The target was a peptidase S24/S26A/S26B/S26C domain-containing protein from unclassified Elusimicrobiota, possibly just one domain of it.

Target sequence: MKVFRLEGSSMLPLFRPGQAVAVAPGRPGAGDCAVYVYGGRNLLHRVAEVCPGGAVFVDDAGRLEPHYVSWAEVRGTVLGGGPLAAGLPGLWYARLRRALYAANPFN

The site comprised a largely hydrophobic helical stretch, L88 to A103, and nearby loops, including P13, L14, R16 and G81 to L84. The binder was a 90-residue miniprotein.

Starting sequence: NKKKKKHFSKKGLKFIKEMKKIFKEFEKEEKNDNETALKYMKKFIDLLKKYDGKVLKEVFPNFDFDDEDEMKEMLDFFEELMKIFKEELQ

Here is the predicted structure of the unmutated complex.
């Protein structure tokens, strides 16, 4: 089990900037949050889709485009964040939240 | 059309305001447990049910809310999920 320090606010309120998160080894499922290497950095975001060789990741705030990450780059599944941080509840919560922010009526 | 904001109807703007309020309330919650998740999932579902599919499609163009079967399946899924979480709390 490893601990990572979260940067940014794209996973609020489930994970806060500066928060230390525990990561268990193993592959995340759809809706789970995970730490992975992307662009040489460790990021924490949500699995939108599981593929045979990796997963498509999204941030809940919709600040990054969905992006594919191979399993070799996934460090593990995030523990904590409550029931909306994992599984089918997390997946639908993230879809709703991302779609609302894409609507952006400049308020 | 480059950096222009999308124009929304009166009903669309009202929905966006109400939904953003629910998200802001959720962000202020100190607990992140099953009870809190159920509370806000119900608020999201109730608000979605309050507006017709044309308004929802205006706000969420990537969701097919005009397809009543797909919208119904999504809402039924969330209601079934809430029943499961409620039973686990009892």
């Amino acid at each position: 089990m490893k601990v990572f320090r979260l940067e940014g606010s794209s996973m609020l309120p489930l994970f806060r900037p500066g928060q230390a998160v525990a990561v268990a080894p193993g592959r995340p499922g759809a809706g789970d949050c995970a730490v992975y290497v992307y662009g040489g950095r460790n990021l924490l975001h949500r699995v939108a889709e599981v593929c045979p060789g990796g997963a498509v990741f999204v941030d809940d705030a919709g600040r990054l485009e969905p992006h594919y990450v191979s399993w070799a780059e996934v460090r593990g599944t995030v523990l904590g964040g409550g029931p909306l941080a994992a599984g089918l509840p997390g997946l639908w919560y993230a879809r709703l939240r991302r779609a609302l922010y894409a609507a952006n009526p400049f308020n | 059309n480059k950096k222009k904001k999308k124009h929304f109807s009166k009903k669309g703007l009202k929905f966006i305001k109400e939904m953003k309020k629910i998200f802001k309330e959720f962000e202020k919650e100190e607990k992140n447990d099953n009870e809190t998740a159920l509370k806000y999932m119900k608020k999201f579902i109730d608000l979605l049910k309050k507006y017709d599919g044309k308004v929802l499609k205006e706000v969420f163009p990537n969701f097919d809310f005009d397809d009543e079967d797909e919208m119904k399946e999504m809402l039924d899924f969330f209601e079934e999920l809430m029943k499961i979480f409620k039973e686990e709390l009892q």

Nothing was tested at the bench, so all structures and effects on binding are model predictions. The starting design, which served as the initial lead, could not be placed reliably on the target, leaving its contacts unknown.

The first variant, A37K/F60Y, put a charge in the binder's helix 2 and a hydroxyl on a loop aromatic. It was predicted to impair binding. Its placement was also uncertain, so contacts offered no explanation.

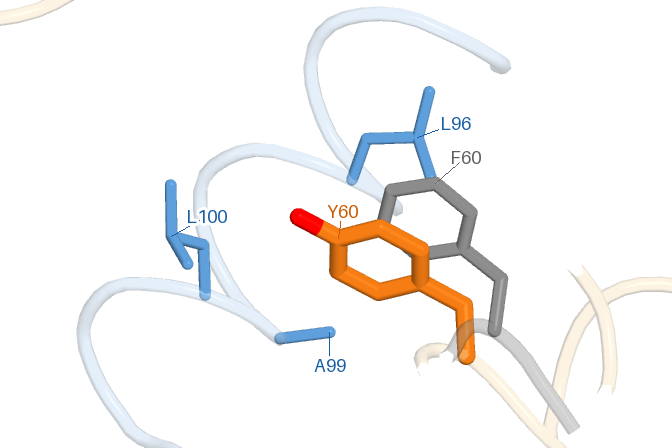
Binder change F60Y near target L96, A99 and L100, with the old binder overlaid on the new pose, the old side chain gray, the new one orange and target residues blue. The close-ups each come from a single predicted structure, whose polar contacts are dashed; the description keeps to bonds found in a majority of the models.

K5A/E29D/F85M trimmed two loop side chains and replaced a helix 4 ring with a flexible chain. The result was expected to be a weaker binder, still without a defined interface.

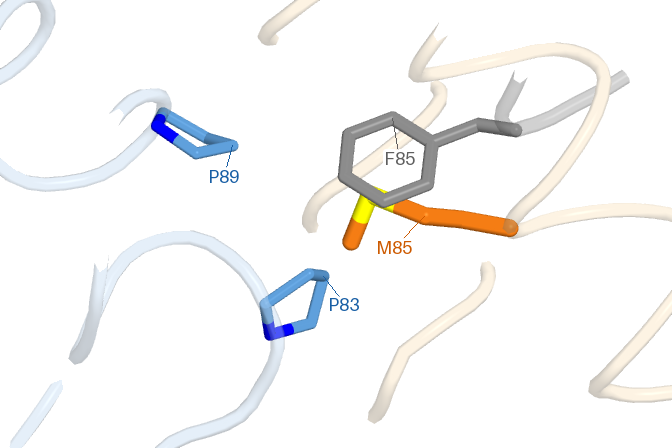
Binder change F85M beside target P83 and P89.

F26H/F63Y made two aromatics more polar, one in helix 1 and one in a loop. This variant was predicted to bind more weakly, and no dependable pose emerged to show why.

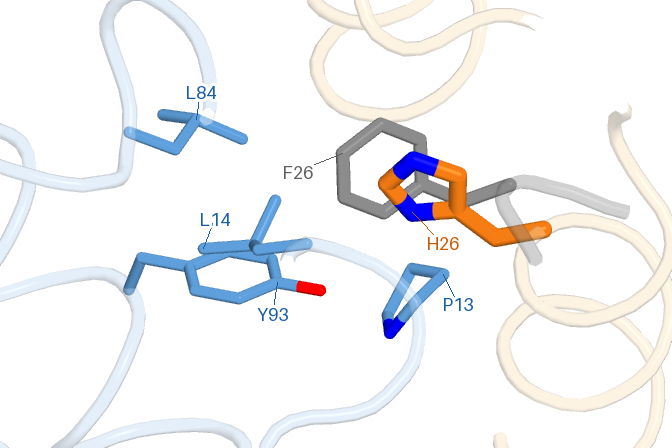
Binder change F26H with target P13, L14, L84 and Y93.

N34K/M41A/F77Y added a charge and removed bulk in helix 2, and added a hydroxyl in helix 4. Together these were predicted to impair binding. The binder's position remained unresolved.

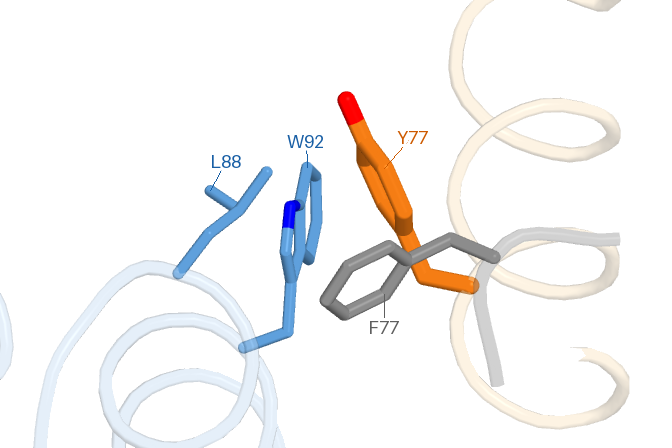
Binder change F77Y near target L88 and W92, with the old binder overlaid on the new pose.

F23D/N34Y/L48M exchanged a helix 1 ring for an acid and altered two helix 2 positions. A weaker binder was expected. Aspartate tends to destabilize the middle of a helix, though without a reliable pose that explanation was speculative.

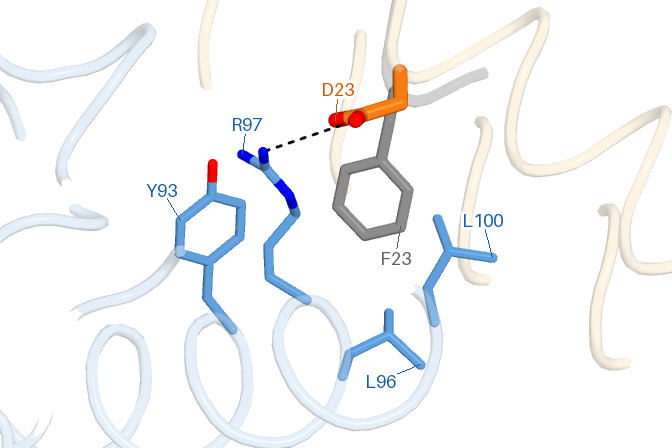
Binder change F23D with target Y93, L96, R97 and L100.

I16D/M19F/F26I reshaped three hydrophobic positions along helix 1, making one acidic. The combination was predicted to bind more weakly and yielded no trustworthy contacts.

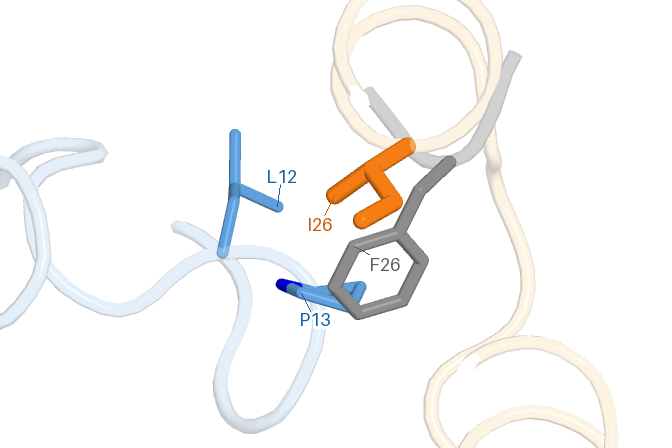
Binder change F26I near target L12 and P13, with the old binder superimposed on the new pose.

F60T/F78Y introduced hydroxyls at a loop position and in helix 4. The pair was predicted to impair binding, for reasons the uncertain placement left open.

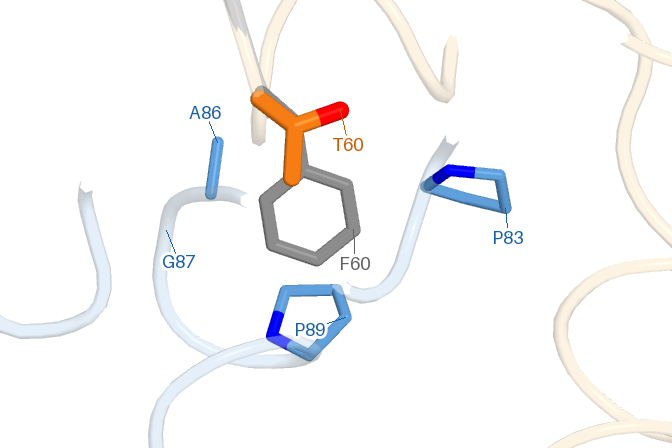
Binder change F60T near target P83, A86, G87 and P89, with the old binder overlaid on the new pose.

F8M/E27V/F77Y altered an early loop, removed a helix 1 charge and revisited the helix 4 tyrosine. It was expected to be a weaker binder. Again, no interface could be assigned.

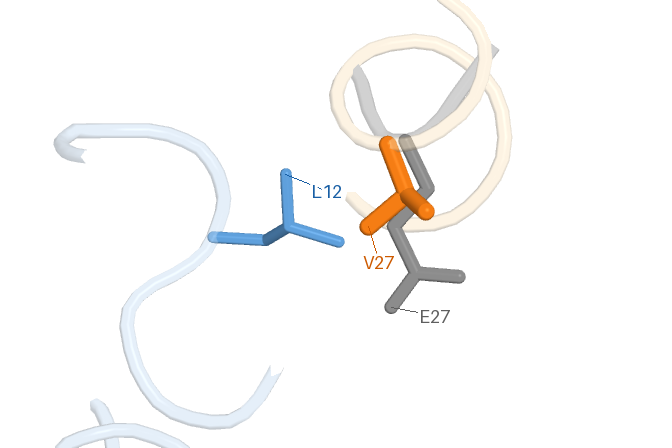
Binder change E27V near target L12, with the old binder superimposed on the new pose.

F23D/F26Y/F60Y replaced three phenylalanines, two in helix 1 and one in a loop, with more polar residues. The variant was predicted to bind more weakly. Lost hydrophobic packing was a possible cause, but no settled pose supported it.

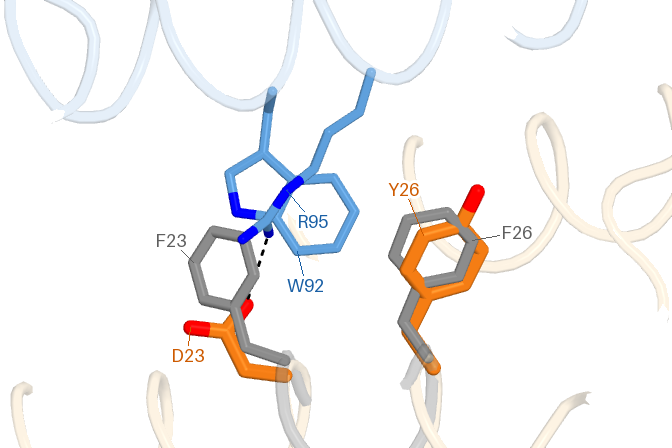
Binder changes F23D/F26Y near target W92 and R95, with the old binder overlaid on the new pose.

K5Y/L13A placed a ring near the binder's N-terminus and shortened a helix 1 side chain. These changes were predicted to impair binding, with the pose still in doubt. The starting design remained the current lead.

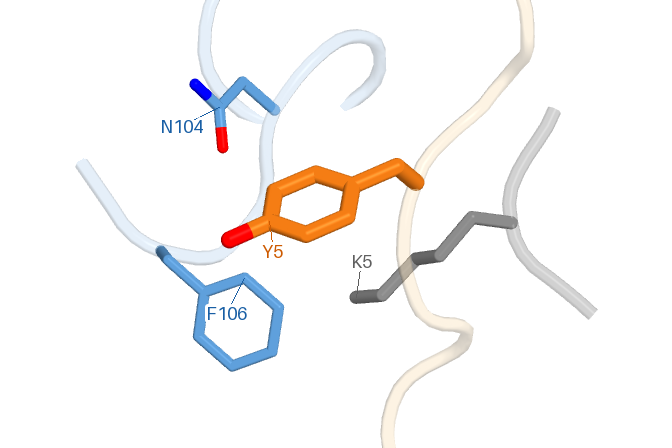
Binder change K5Y beside target N104 and F106.

E27D/N32T/F60L shortened a helix 1 acid and changed two loop residues, none with known contacts. It was predicted to improve binding greatly and became the current lead.

The binder now had a defined pose. Its D27 formed a salt bridge with target R97, and its L60 rested against target A99 and L100. Binder T32 lay against target P13 and L14 and hydrogen-bonded to the backbone of target G81. Threonine offers both a methyl and a hydroxyl, which plausibly suited this mix of nonpolar side chains and exposed backbone. Because the changes came together, none could be credited alone.

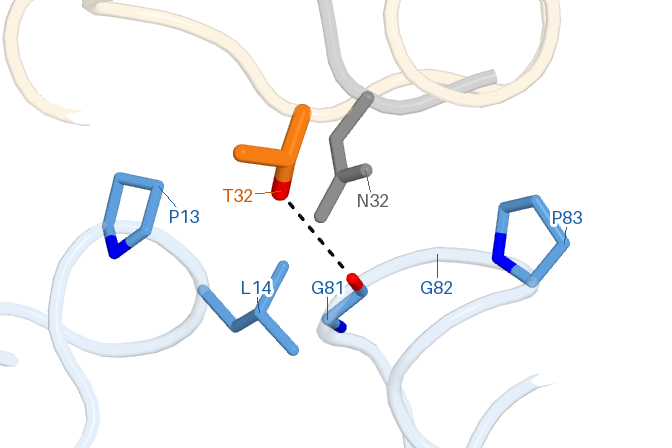
Binder change N32T with target P13, L14, G81, G82 and P83.

K20N/N34T/L81F changed positions in three helices. Binder K20 had touched target L100, binder N34 had touched target P83, and binder L81, in helix 4, had lacked a consistent partner. The variant was predicted to bind more tightly and was carried forward as the current lead.

Binder N20 and T34 kept their predecessors' partners, while binder F81 reached target L88 and P89. Binder L60 lost touch with target L100. The new ring may have helped by covering nonpolar surface at the start of the target helix, although its effect was not isolated.

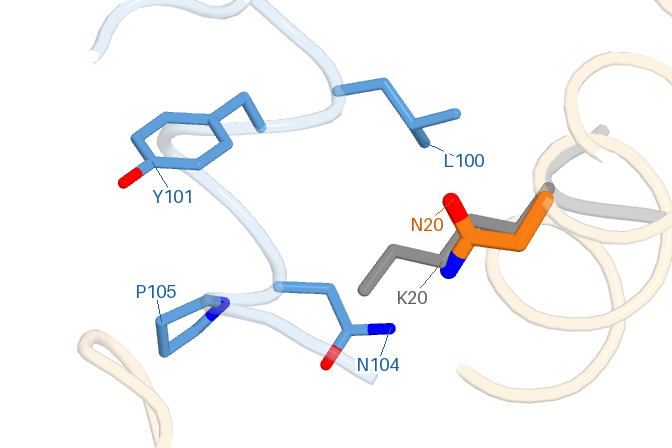
Binder change K20N near target L100, Y101, N104 and P105.

F44I/F85L exchanged two rings for aliphatic side chains. Binder F44, in helix 2, had packed against target Y93 and L96, and binder F85, in helix 4, against target P83 and P89. The result was expected to be a much stronger binder and took over as the current lead.

Both new residues touched less, with binder I44 only grazing target L96 and binder L85 keeping just target P83. Elsewhere, binder D27 gained target L12, binder L60 gained target L96, and the binder's N62 backbone hydrogen-bonded to target R95. Binder F23 and F26 lost target Y93 and L14, respectively. The smaller side chains may have let the binder seat itself better, but the contacts did not clearly account for so large a gain.

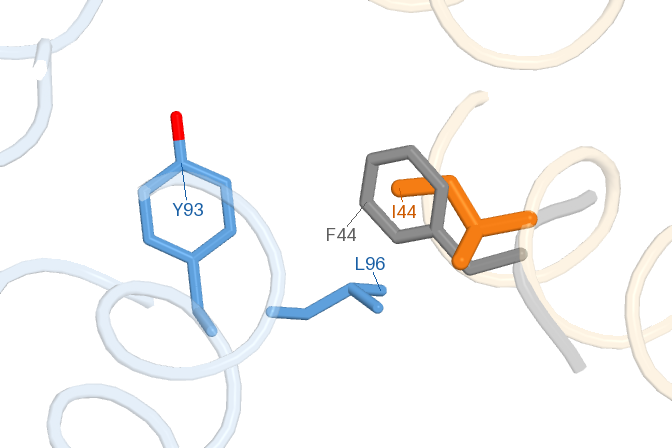
Binder change F44I beside target Y93 and L96.

K6R/F8M/F81L altered two early loop residues and restored the helix 4 leucine. Binder K6 had hydrogen-bonded to the backbone of target A102, binder F8 had touched target A103, and binder F81 by now covered target P83 and P89. This set was predicted to impair binding severely and was not kept.

Binder R6 found no lasting partner, binder M8 shifted to target P105, and binder L81 retained only target P89. The salt bridge from binder E70 to target R95 disappeared, as did the contacts of binder D27 with target L12 and binder L60 with target L96. Loosening both ends of the target helix at once may have unsettled the interface.

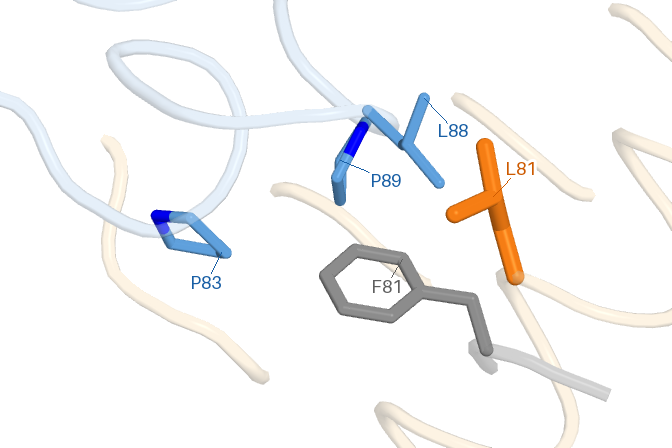
Binder change F81L with target P83, L88 and P89.

I16V/F78A shrank two hydrophobic residues. Binder I16, in helix 1, had contacted target A103, and binder F78, in helix 4, had contacted target P89 and W92. The variant was predicted to bind more weakly, leaving the current lead in place.

Binder V16 merely brushed target L100 and N104, and binder A78 kept only target W92. Binder M41 gained that tryptophan, but binder F63 lost it. The binder's D27 contact with target L12 and its N62 hydrogen bond also went. The shorter side chains probably left the hydrophobic surface less well filled.

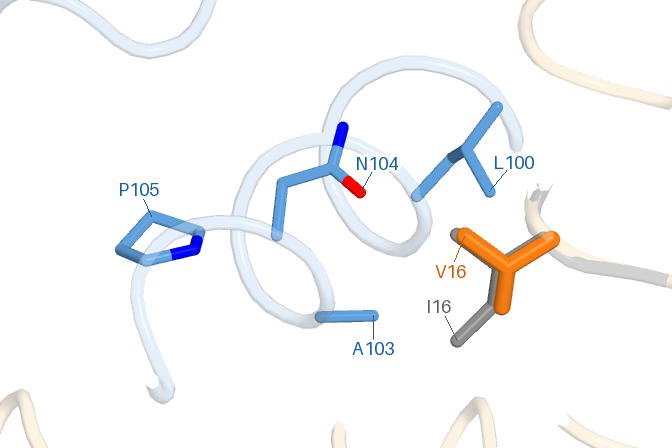
Binder change I16V near target L100, A103, N104 and P105.

F63M/F77M/F81Y replaced three interface phenylalanines. Binder F63, in a loop, had lain against target W92, R95 and L96. In helix 4, binder F77 had covered target L88, P89 and W92, and binder F81 had covered target P83 and P89. The outcome was an expected weaker binder, which was set aside.

All three replacements kept those partners. Binder M63 even added target A99, and binder Y81 hydrogen-bonded to the backbone of target P83. However, the binder lost its D27 contact with target L12, its A37 contact with target L84 and its N62 hydrogen bond. Flexible methionines may have fitted the target's tryptophan less snugly than rigid rings, though the tyrosine could also have contributed.

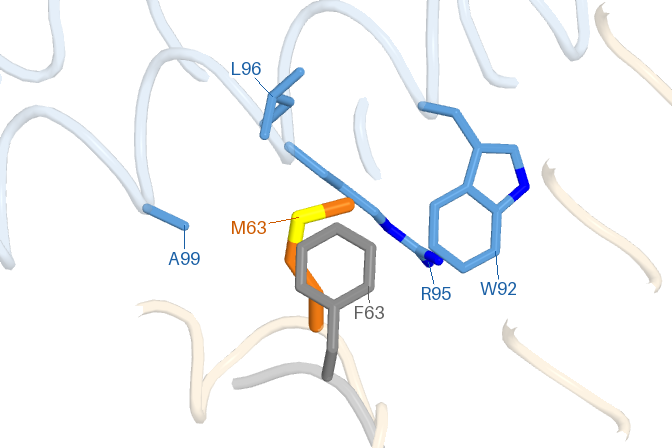
Binder change F63M with target W92, R95, L96 and A99.

The best design overall carried K20N/E27D/N32T/N34T/F44I/F60L/L81F/F85L. It had a confidently modelled interface and was predicted to bind far more tightly than the starting design.

Final sequence: NKKKKKHFSKKGLKFIKEMNKIFKEFDKEEKTDTETALKYMKKIIDLLKKYDGKVLKEVLPNFDFDDEDEMKEMLDFFEEFMKILKEELQ

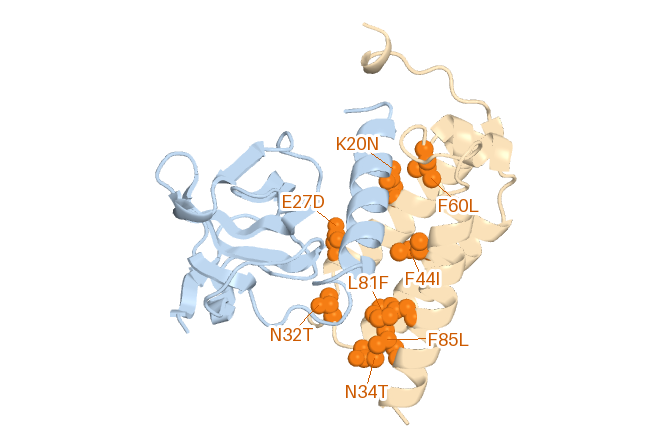
The whole final complex, with the target pale blue, the binder pale orange and side chains that differ from the start shown as orange spheres.

The predictions favored broad hydrophobic coverage of the target helix and its neighboring loops. Binder phenylalanines 63, 77 and 78 surrounded target W92, and binder F81 covered target P83 and P89. Binder F23 and F26 together spanned target P13, L84, Y93, L96, R97 and L100, with binder F8, I16 and M19 extending the coverage toward target A103. Aliphatic residues at binder positions 44, 60 and 85 were part of the favored combinations, so more bulk was not always better.

The favored polar anchors were binder acids D27 and E70 facing target R97 and R95, and binder T32 and K6 reaching the target backbone at G81 and A102. The predictions argued against shrinking binder positions 16, 78 and 81, or replacing the interface phenylalanines with flexible or polar residues. Every variant combined several changes, so these preferences applied more firmly to the combinations than to any single position.